# Mutating a nanobody against an HNH nuclease domain-containing protein

The target is an HNH nuclease domain-containing protein from Actinomycetota.

Target sequence: MEATQRATPADAPATVVEFARSYNERIVRQRHHQPLFRSAVIHAYERKCAVCRLPFTELLDAAHIKSDAEGGPAKVANGLALCKIHHGAFDANIIGISPDYVVQVRHSVLETFDGPTLQHAIKEMHGERLRQIPQSRSEKPDRDLLAERFETFRQAS

Starting nanobody, numbered sequentially along the chain: QVQLVESGGGLVQTGDSLRLSCAASGRTSSIYWLGWFRQAPGKERELVAAILSSGSYAYYADFAKGRFTISRDNAKNMLYLRMSSLKPEDTAVYYCAARDRDASGTDEDDFDYWGQGTQVTVSS

The predicted pose of the binder on its target:
Amino acid sequence: MEATQRATPADAPATVVEFARSYNERIVRQRHHQPLFRSAVIHAYERKCAVCRLPFTELLDAAHIKSDAEGGPAKVANGLALCKIHHGAFDANIIGISPDYVVQVRHSVLETFDGPTLQHAIKEMHGERLRQIPQSRSEKPDRDLLAERFETFRQAS
Amino acid sequence: QVQLVESGGGLVQTGDSLRLSCAASGRTSSIYWLGWFRQAPGKERELVAAILSSGSYAYYADFAKGRFTISRDNAKNMLYLRMSSLKPEDTAVYYCAARDRDASGTDEDDFDYWGQGTQVTVSS
Repeated sequence: MEATQRATPADAPATVVEFARSYNERIVRQRHHQPLFRSAVIHAYERKCAVCRLPFTELLDAAHIKSDAEGGPAKVANGLALCKIHHGAFDANIIGISPDYVVQVRHSVLETFDGPTLQHAIKEMHGERLRQIPQSRSEKPDRDLLAERFETFRQAS
Repeated sequence: QVQLVESGGGLVQTGDSLRLSCAASGRTSSIYWLGWFRQAPGKERELVAAILSSGSYAYYADFAKGRFTISRDNAKNMLYLRMSSLKPEDTAVYYCAARDRDASGTDEDDFDYWGQGTQVTVSS
């Protein structure tokens, strides 16, 4: 399981990380992260991005609303299925999600003009509700956790 | 708080099927995930399959997909692992495990309660 062992990335397979991972076994050993959170979150969102409904799981991440480092629970209600663009935007506080499931875009980004990705994937989502959330009440994004995270977004804006 | 007792292990031949059972007792209403792990000698313990306590979703490791089925009976507080097309590399001690819904997430795959394990040996 974990507590994280030793310089090895979570994705490493049975082989050790290659540069000749030394050590007494400070090398390497296969990390054993099991992706339950990701699998459950993406399933609950029907394999679609919560913001834009992009339906390709290869381009989806399971984002934490409250991070592990801050004690966020490993539950679907603390998760959002987000495509790579919206996940990056969420983590960078380019977008926030209100406790009412409304997407908000950082003010300075709304004032920026650029090509179609910024326009259609980011700016046009401002003020829109999430387009995909779990149907089960217990799996819907936790509104209290969203409120905490949204305050961080507002302070960074 | 939660006690887990596995049964159903044994010696079988390649290609056989086997069903493991896990009886959960104690404060079972706090459980969020139930799962099966296995550990072969000299190897790290690895997740085989897990199911949400609601039953709404089950996860399988790649080696288990298509061969193993996790299920539960809520009324009896039982968890099952039905294993088919067994191979020698499935030889391991199999553990039932549970994750508490109140555990703070430092690692989404950490489980709080563990059974004693049941040996499965698959001969060639």

All structures and binding changes here come from computational prediction, not from measurement.

## Design 1: Trp33Val/Arg101Gln

Carrying Trp33Val/Arg101Gln, the binder is predicted to interact more weakly with the target than does the starting nanobody, our first reference. In that reference, Trp33 in CDR1 lies against Leu36 and Ala40 of a target helix, while Arg101 in CDR3 makes a backbone hydrogen bond to target Lys75.

The variant cannot be placed reliably on the target. Valine may be too small to cover the nonpolar patch beneath the tryptophan ring, but the effects of the two mutations cannot be separated. Neither is kept.

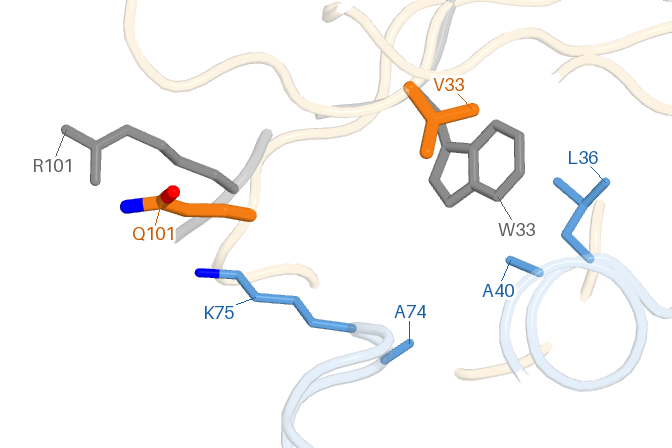
Trp33Val/Arg101Gln laid onto the reference pose, with old side chains in gray, new ones in orange, and target Leu36, Ala40, Ala74 and Lys75 in blue. Dashes in these pictures mark polar contacts in a single prediction; the discussion ignores those that don't recur across predictions.

## Design 2: Tyr57Phe

Tyr57Phe likely favors complex formation. Tyr57 in CDR2 rests against Ser39, Ala40 and His43 of the target helix, and phenylalanine keeps the same neighbors. The binder shifts, and its Arg101 loses the backbone hydrogen bond to target Lys75.

Only a hydroxyl is removed, so this patch may prefer a ring with no polar group to strip of water, although the contacts alone do not explain the gain. This design becomes the reference.

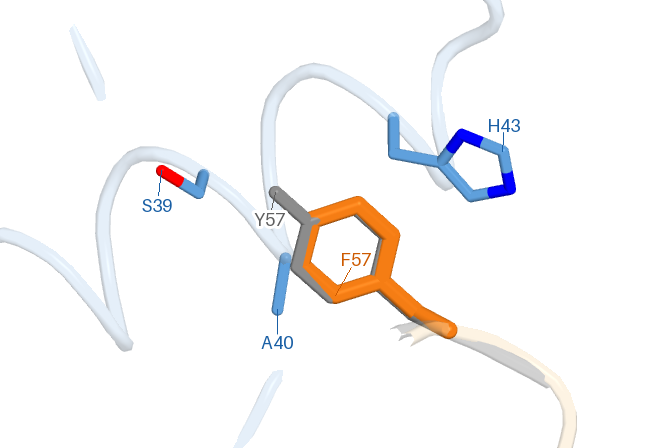
Tyr57Phe beside target Ser39, Ala40 and His43, with the old binder laid onto the new pose.

## Design 3: Arg101Asp

In the presence of Arg101Asp, predicted binding to the target is enhanced. Arg101 in CDR3 only grazes target Lys75 in the reference, whereas Asp101 settles against it as the pose adjusts.

Replacing a positive side chain with a negative one beside a lysine plausibly turns repulsion into attraction, even though no salt bridge is modelled. The new reference carries Tyr57Phe/Arg101Asp.

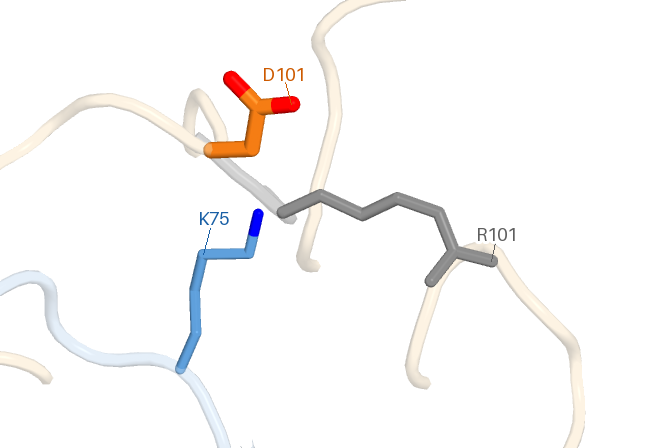
Arg101Asp beside target Lys75.

## Design 4: Ser104Thr

Once Ser104Thr is introduced, the nanobody is expected to become a far weaker binder. Ser104 in CDR3 sits against Gly71 in a target loop, and the threonine variant has no dependable pose.

Threonine keeps the hydroxyl but adds a methyl group close to the backbone. CDR3, as arranged in this reference, may not accommodate that branch, though there are no new contacts to confirm it. The reference is unchanged.

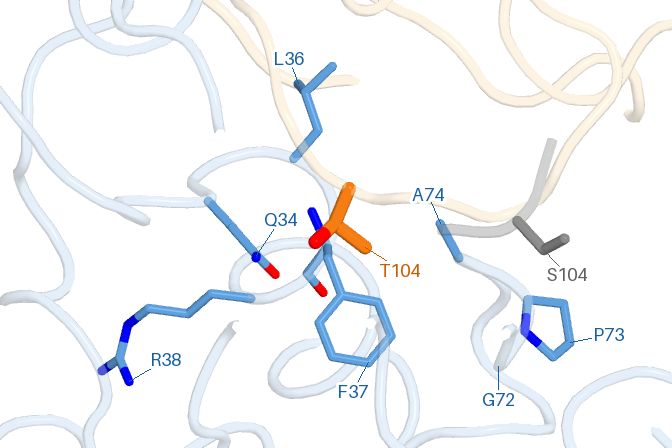
Ser104Thr laid onto the reference pose, near target residues including Gln34, Phe37, Gly72 and Ala74.

## Design 5: Tyr32Glu/Asp109Tyr

The binder with Tyr32Glu/Asp109Tyr is predicted to underperform the reference. Tyr32 in CDR1 lies against target Lys75 and forms a hydrogen bond to the backbone of target Val76. Glu32 keeps the lysine contact but loses the bond. In CDR3, Asp109 only brushes target His33, whereas Tyr109 reaches target Pro35 and Leu36.

In the shifted pose, binder Asp101 gains a salt bridge to target Lys75. Binder Glu108 meets target Leu36 and hydrogen-bonds to its backbone, while framework Leu47 loses contact with that leucine. The added contacts apparently do not repay what is lost, and both mutations are dropped.

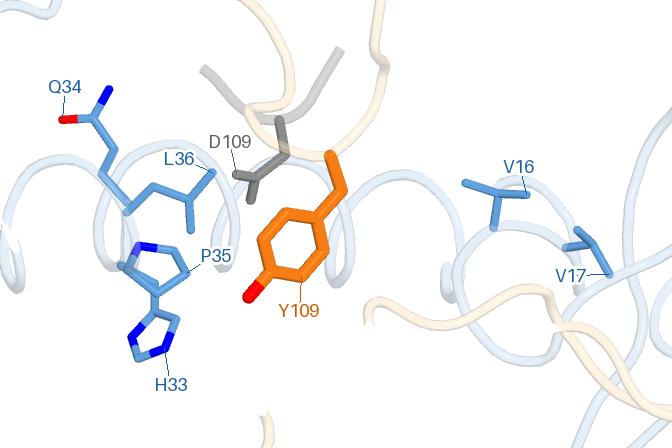
Asp109Tyr with nearby target residues, including His33, Pro35 and Leu36.

## Design 6: Ser56Lys/Thr106Ser

Carrying Ser56Lys/Thr106Ser, the binder forms a modelled interaction that roughly matches that of the reference. Ser56 in CDR2 hydrogen-bonds to target Glu139. Lys56 instead leans on target Ser136, forming no salt bridge with the glutamate despite its opposite charge. In CDR3, Thr106 skims target Asp68, and Ser106 has similarly faint contact with target Arg29, His33 and Asp68.

Both mutations may be nearly neutral, or their effects may cancel. Neither is carried forward.

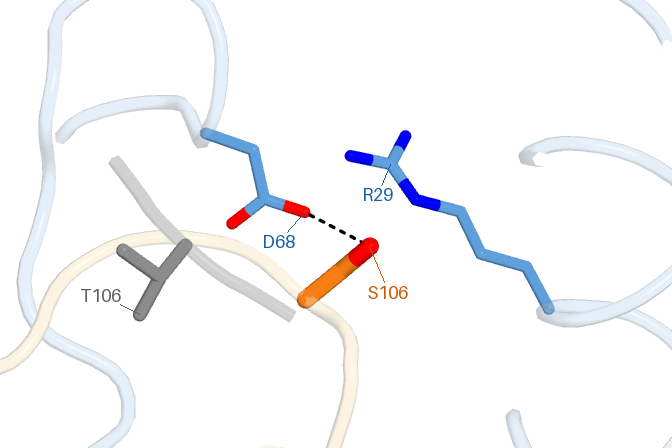
Thr106Ser near target Arg29 and Asp68, with the old binder laid onto the new pose.

## Design 7: Tyr32Glu

Tyr32Glu alone is predicted to strongly disfavor complex formation. It removes the CDR1 tyrosine that engages target Lys75 and the Val76 backbone, and no trustworthy pose emerges.

Glutamate might seem a natural partner for lysine, but it offers neither a flat ring for the lysine's hydrocarbon stem nor a hydroxyl for the backbone. Since design 5 suffers less, Asp109Tyr probably offsets part of the damage there. The reference keeps Tyr32.

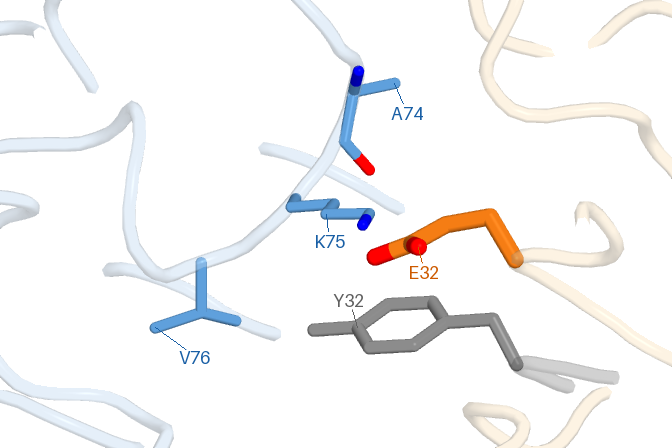
Tyr32Glu beside target Ala74, Lys75 and Val76.

## Design 8: Asp107Asn

In the presence of Asp107Asn, computed binding appears essentially unaffected. Neither the reference's aspartate nor the new asparagine at this CDR3 position holds a lasting contact with the target, which may be why removing the charge matters little.

The pose moves and binder Asp109 gains a hydrogen bond to target His33, with no clear net benefit. The mutation is not retained.

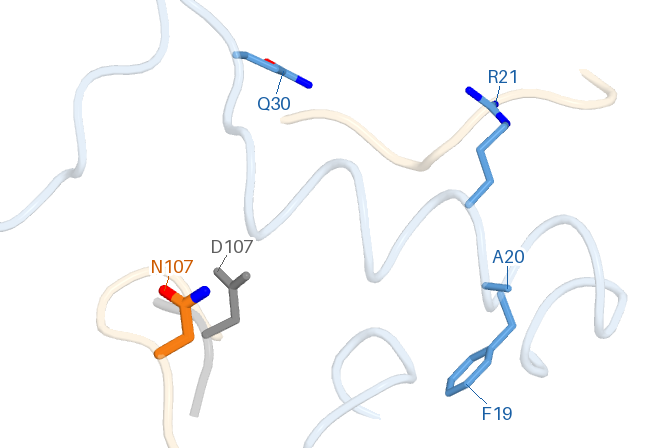
Asp107Asn with target Phe19, Ala20, Arg21 and Gln30.

## Design 9: Arg99Gln/Ser104Thr

Once Arg99Gln/Ser104Thr is introduced into CDR3, the nanobody is predicted to become a tighter binder. Arg99 has only marginal contact with target Ala74, and Gln99 has no persistent partner. Where Ser104 meets only target Gly71, Thr104 fits against both Asp68 and Gly71 and makes a backbone hydrogen bond to target Gln34. The pose shifts, bringing binder Thr106 against target Leu36.

Ser104Thr alone fares very poorly on the same reference in design 4, so its effect depends on binder position 99. Replacing the long, charged arginine may let CDR3 settle into a shape that suits threonine. Arg99Gln is not tested alone, so threonine's share of the gain is unknown. Both mutations join the reference.

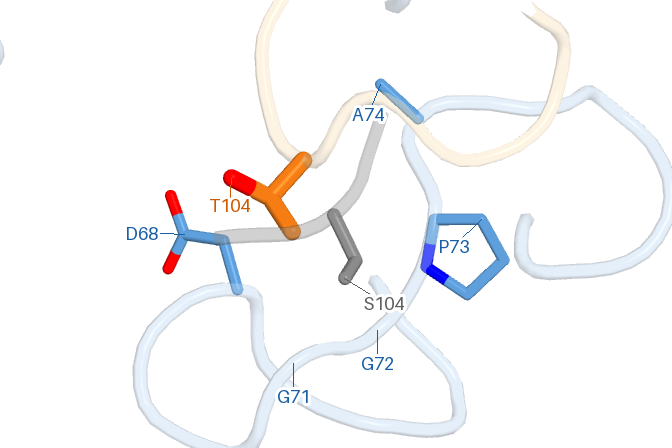
Ser104Thr beside target Asp68 and the loop from Gly71 to Ala74.

## Design 10: Phe111Gln

The binder with Phe111Gln is expected to fall far short of the new reference. Phe111 in CDR3 presses against target Leu36, whereas Gln111 makes no sustained contact. The binder moves, and its Thr106 loses contact with target Phe37.

A flexible, polar amide is probably a poor substitute for a hydrophobic ring beside leucine. The mutation is discarded.

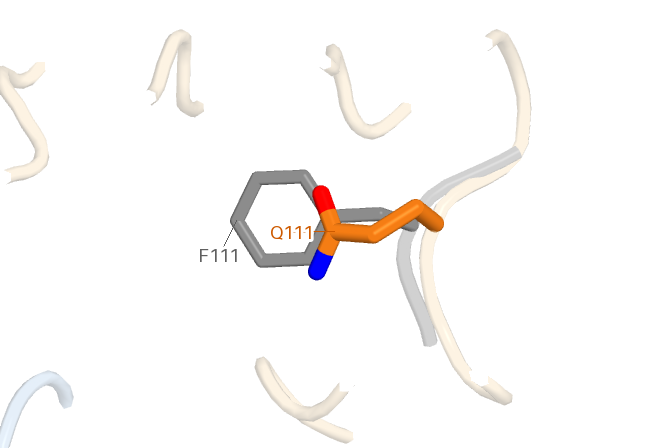
Phe111Gln, with the old binder laid onto the new pose and no target residue close enough to draw.

## Design 11: Phe111Leu

Carrying Phe111Leu, the binder forms a far weaker predicted interaction than the reference does. Like glutamine, leucine fails to hold the contact with target Leu36, and in the altered pose binder Thr106 again parts from target Phe37.

Hydrophobicity alone therefore seems insufficient. Taken together, the two substitutions suggest that the ring's size and shape matter, perhaps both to reach the target and to brace CDR3. Phe111 stays.

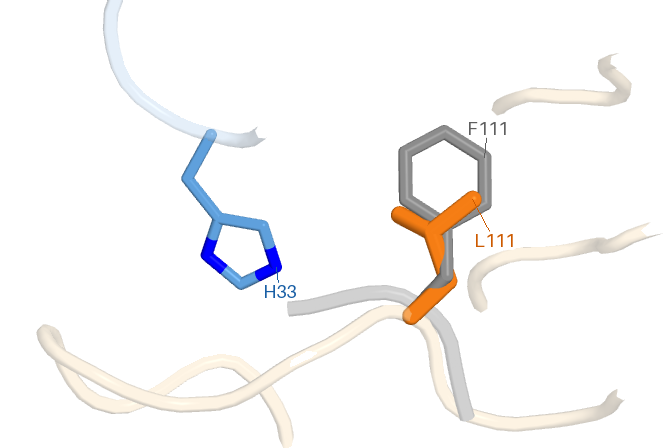
Phe111Leu near target His33, with the old binder laid onto the new pose.

## Design 12: Tyr32Asp

Tyr32Asp likely disfavors complex formation by a wide margin. Without the tyrosine that contacts target Lys75 and the Val76 backbone, the binder finds no well-defined position.

Aspartate is shorter than glutamate and likewise lacks the ring and hydroxyl, supporting the inference that negative charge cannot replace them. The reference stands.

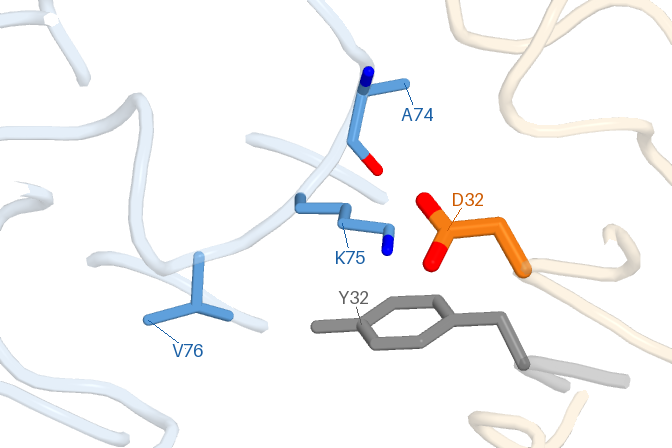
Tyr32Asp beside target Ala74, Lys75 and Val76.

## Design 13: Tyr32Ile

In the presence of Tyr32Ile, modelled binding is greatly diminished. Ile32 still touches target Lys75, but its side chain cannot hydrogen-bond to target Val76. As the pose shifts, binder Asp101 gains a salt bridge to the lysine. However, binder Ala103 loses its backbone-to-backbone hydrogen bond with target Ala74, and binder Thr104 and Thr106 leave target Gly71 and Leu36, respectively.

Tyrosine thus seems to supply more than nonpolar bulk, possibly anchoring the pose on which CDR3 depends. The mutation is not kept.

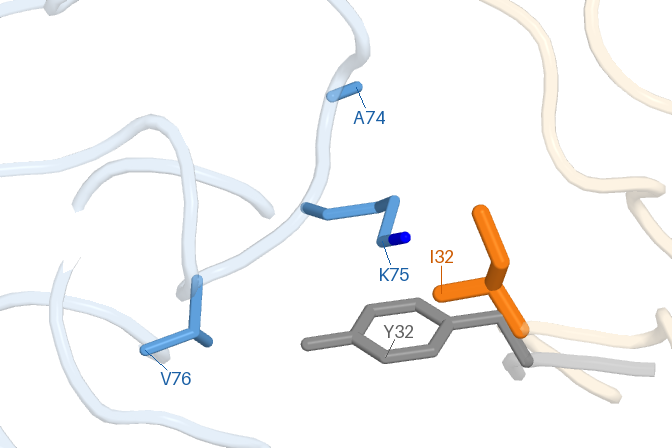
Tyr32Ile beside target Ala74, Lys75 and Val76.

## Design 14: Phe57Asp

Once Phe57Asp is introduced, the nanobody is predicted to bind much more weakly. Phe57 in CDR2 covers target Ser39, Ala40 and His43, while the aspartate variant yields no convincing pose.

A short, charged side chain would cover less of the helix and be costly to bury. This fits the order seen at this position, with phenylalanine ahead of both tyrosine and aspartate. Phe57 is retained.

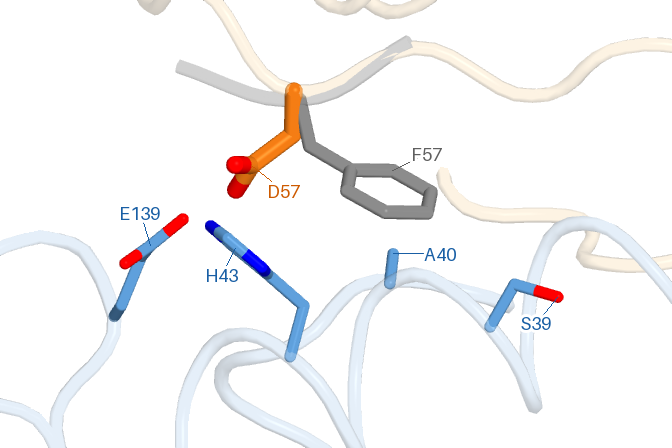
Phe57Asp laid onto the reference pose, with target Ser39, Ala40, His43 and Glu139.

## Design 15: Tyr32Glu/Asp101Glu

The binder with Tyr32Glu/Asp101Glu is computed to bind far less well than the reference. Glu32 stays against target Lys75 but lacks the hydrogen bond to the Val76 backbone. Glu101 turns Asp101's simple contact with that lysine into a salt bridge, while the pose changes and binder Thr106 leaves target Leu36.

Given design 7, losing tyrosine is the probable cause, and the separate effect of Asp101Glu is unknown. Neither mutation is adopted.

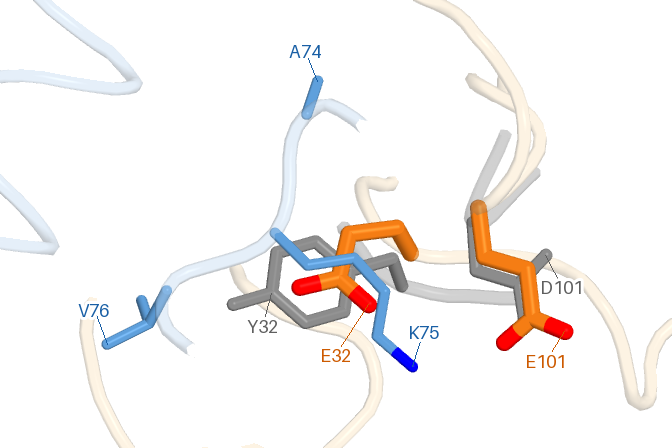
Tyr32Glu/Asp101Glu beside target Ala74, Lys75 and Val76.

## The final design

The best design overall is design 9, which carries Tyr57Phe/Arg99Gln/Arg101Asp/Ser104Thr. It is predicted to bind far better than the starting nanobody, and its interface is modelled with confidence.

Final sequence: QVQLVESGGGLVQTGDSLRLSCAASGRTSSIYWLGWFRQAPGKERELVAAILSSGSFAYYADFAKGRFTISRDNAKNMLYLRMSSLKPEDTAVYYCAAQDDDATGTDEDDFDYWGQGTQVTVSS

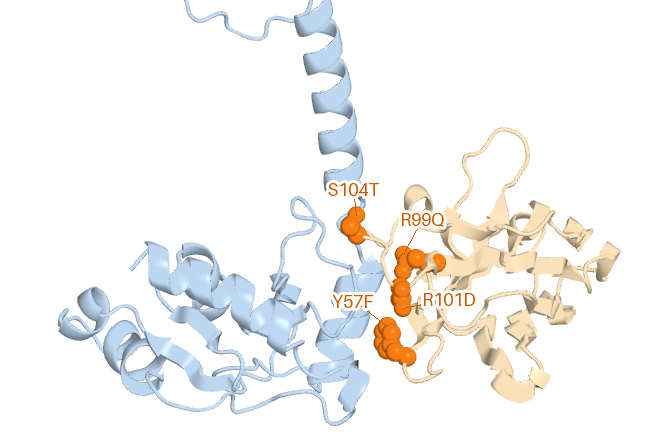
The final complex, with the target in pale blue, the binder in pale orange and the side chains that differ from the start as orange spheres.

## What this target wants from a binder

Along the target helix, the predictions favor nonpolar rings: binder Phe57 over target Ser39, Ala40 and His43, and binder Phe111 against target Leu36. Binder Trp33, Leu47, Ala50, Tyr59 and Thr106 also surround that leucine, although none is tested alone.

At the target loop, they favor binder Tyr32, which both contacts target Lys75 and bonds to the Val76 backbone, and aspartate over arginine at binder position 101. Binder Thr104, which reaches target Gln34, Asp68 and Gly71, is favored only alongside binder Gln99. Binder positions 56 and 107 appear more tolerant, on limited evidence.

The predictions argue against replacing the binder's rings at positions 32, 57 and 111, and possibly 33, with smaller or charged side chains. In particular, a salt bridge to target Lys75 never makes up for losing binder Tyr32 in these designs.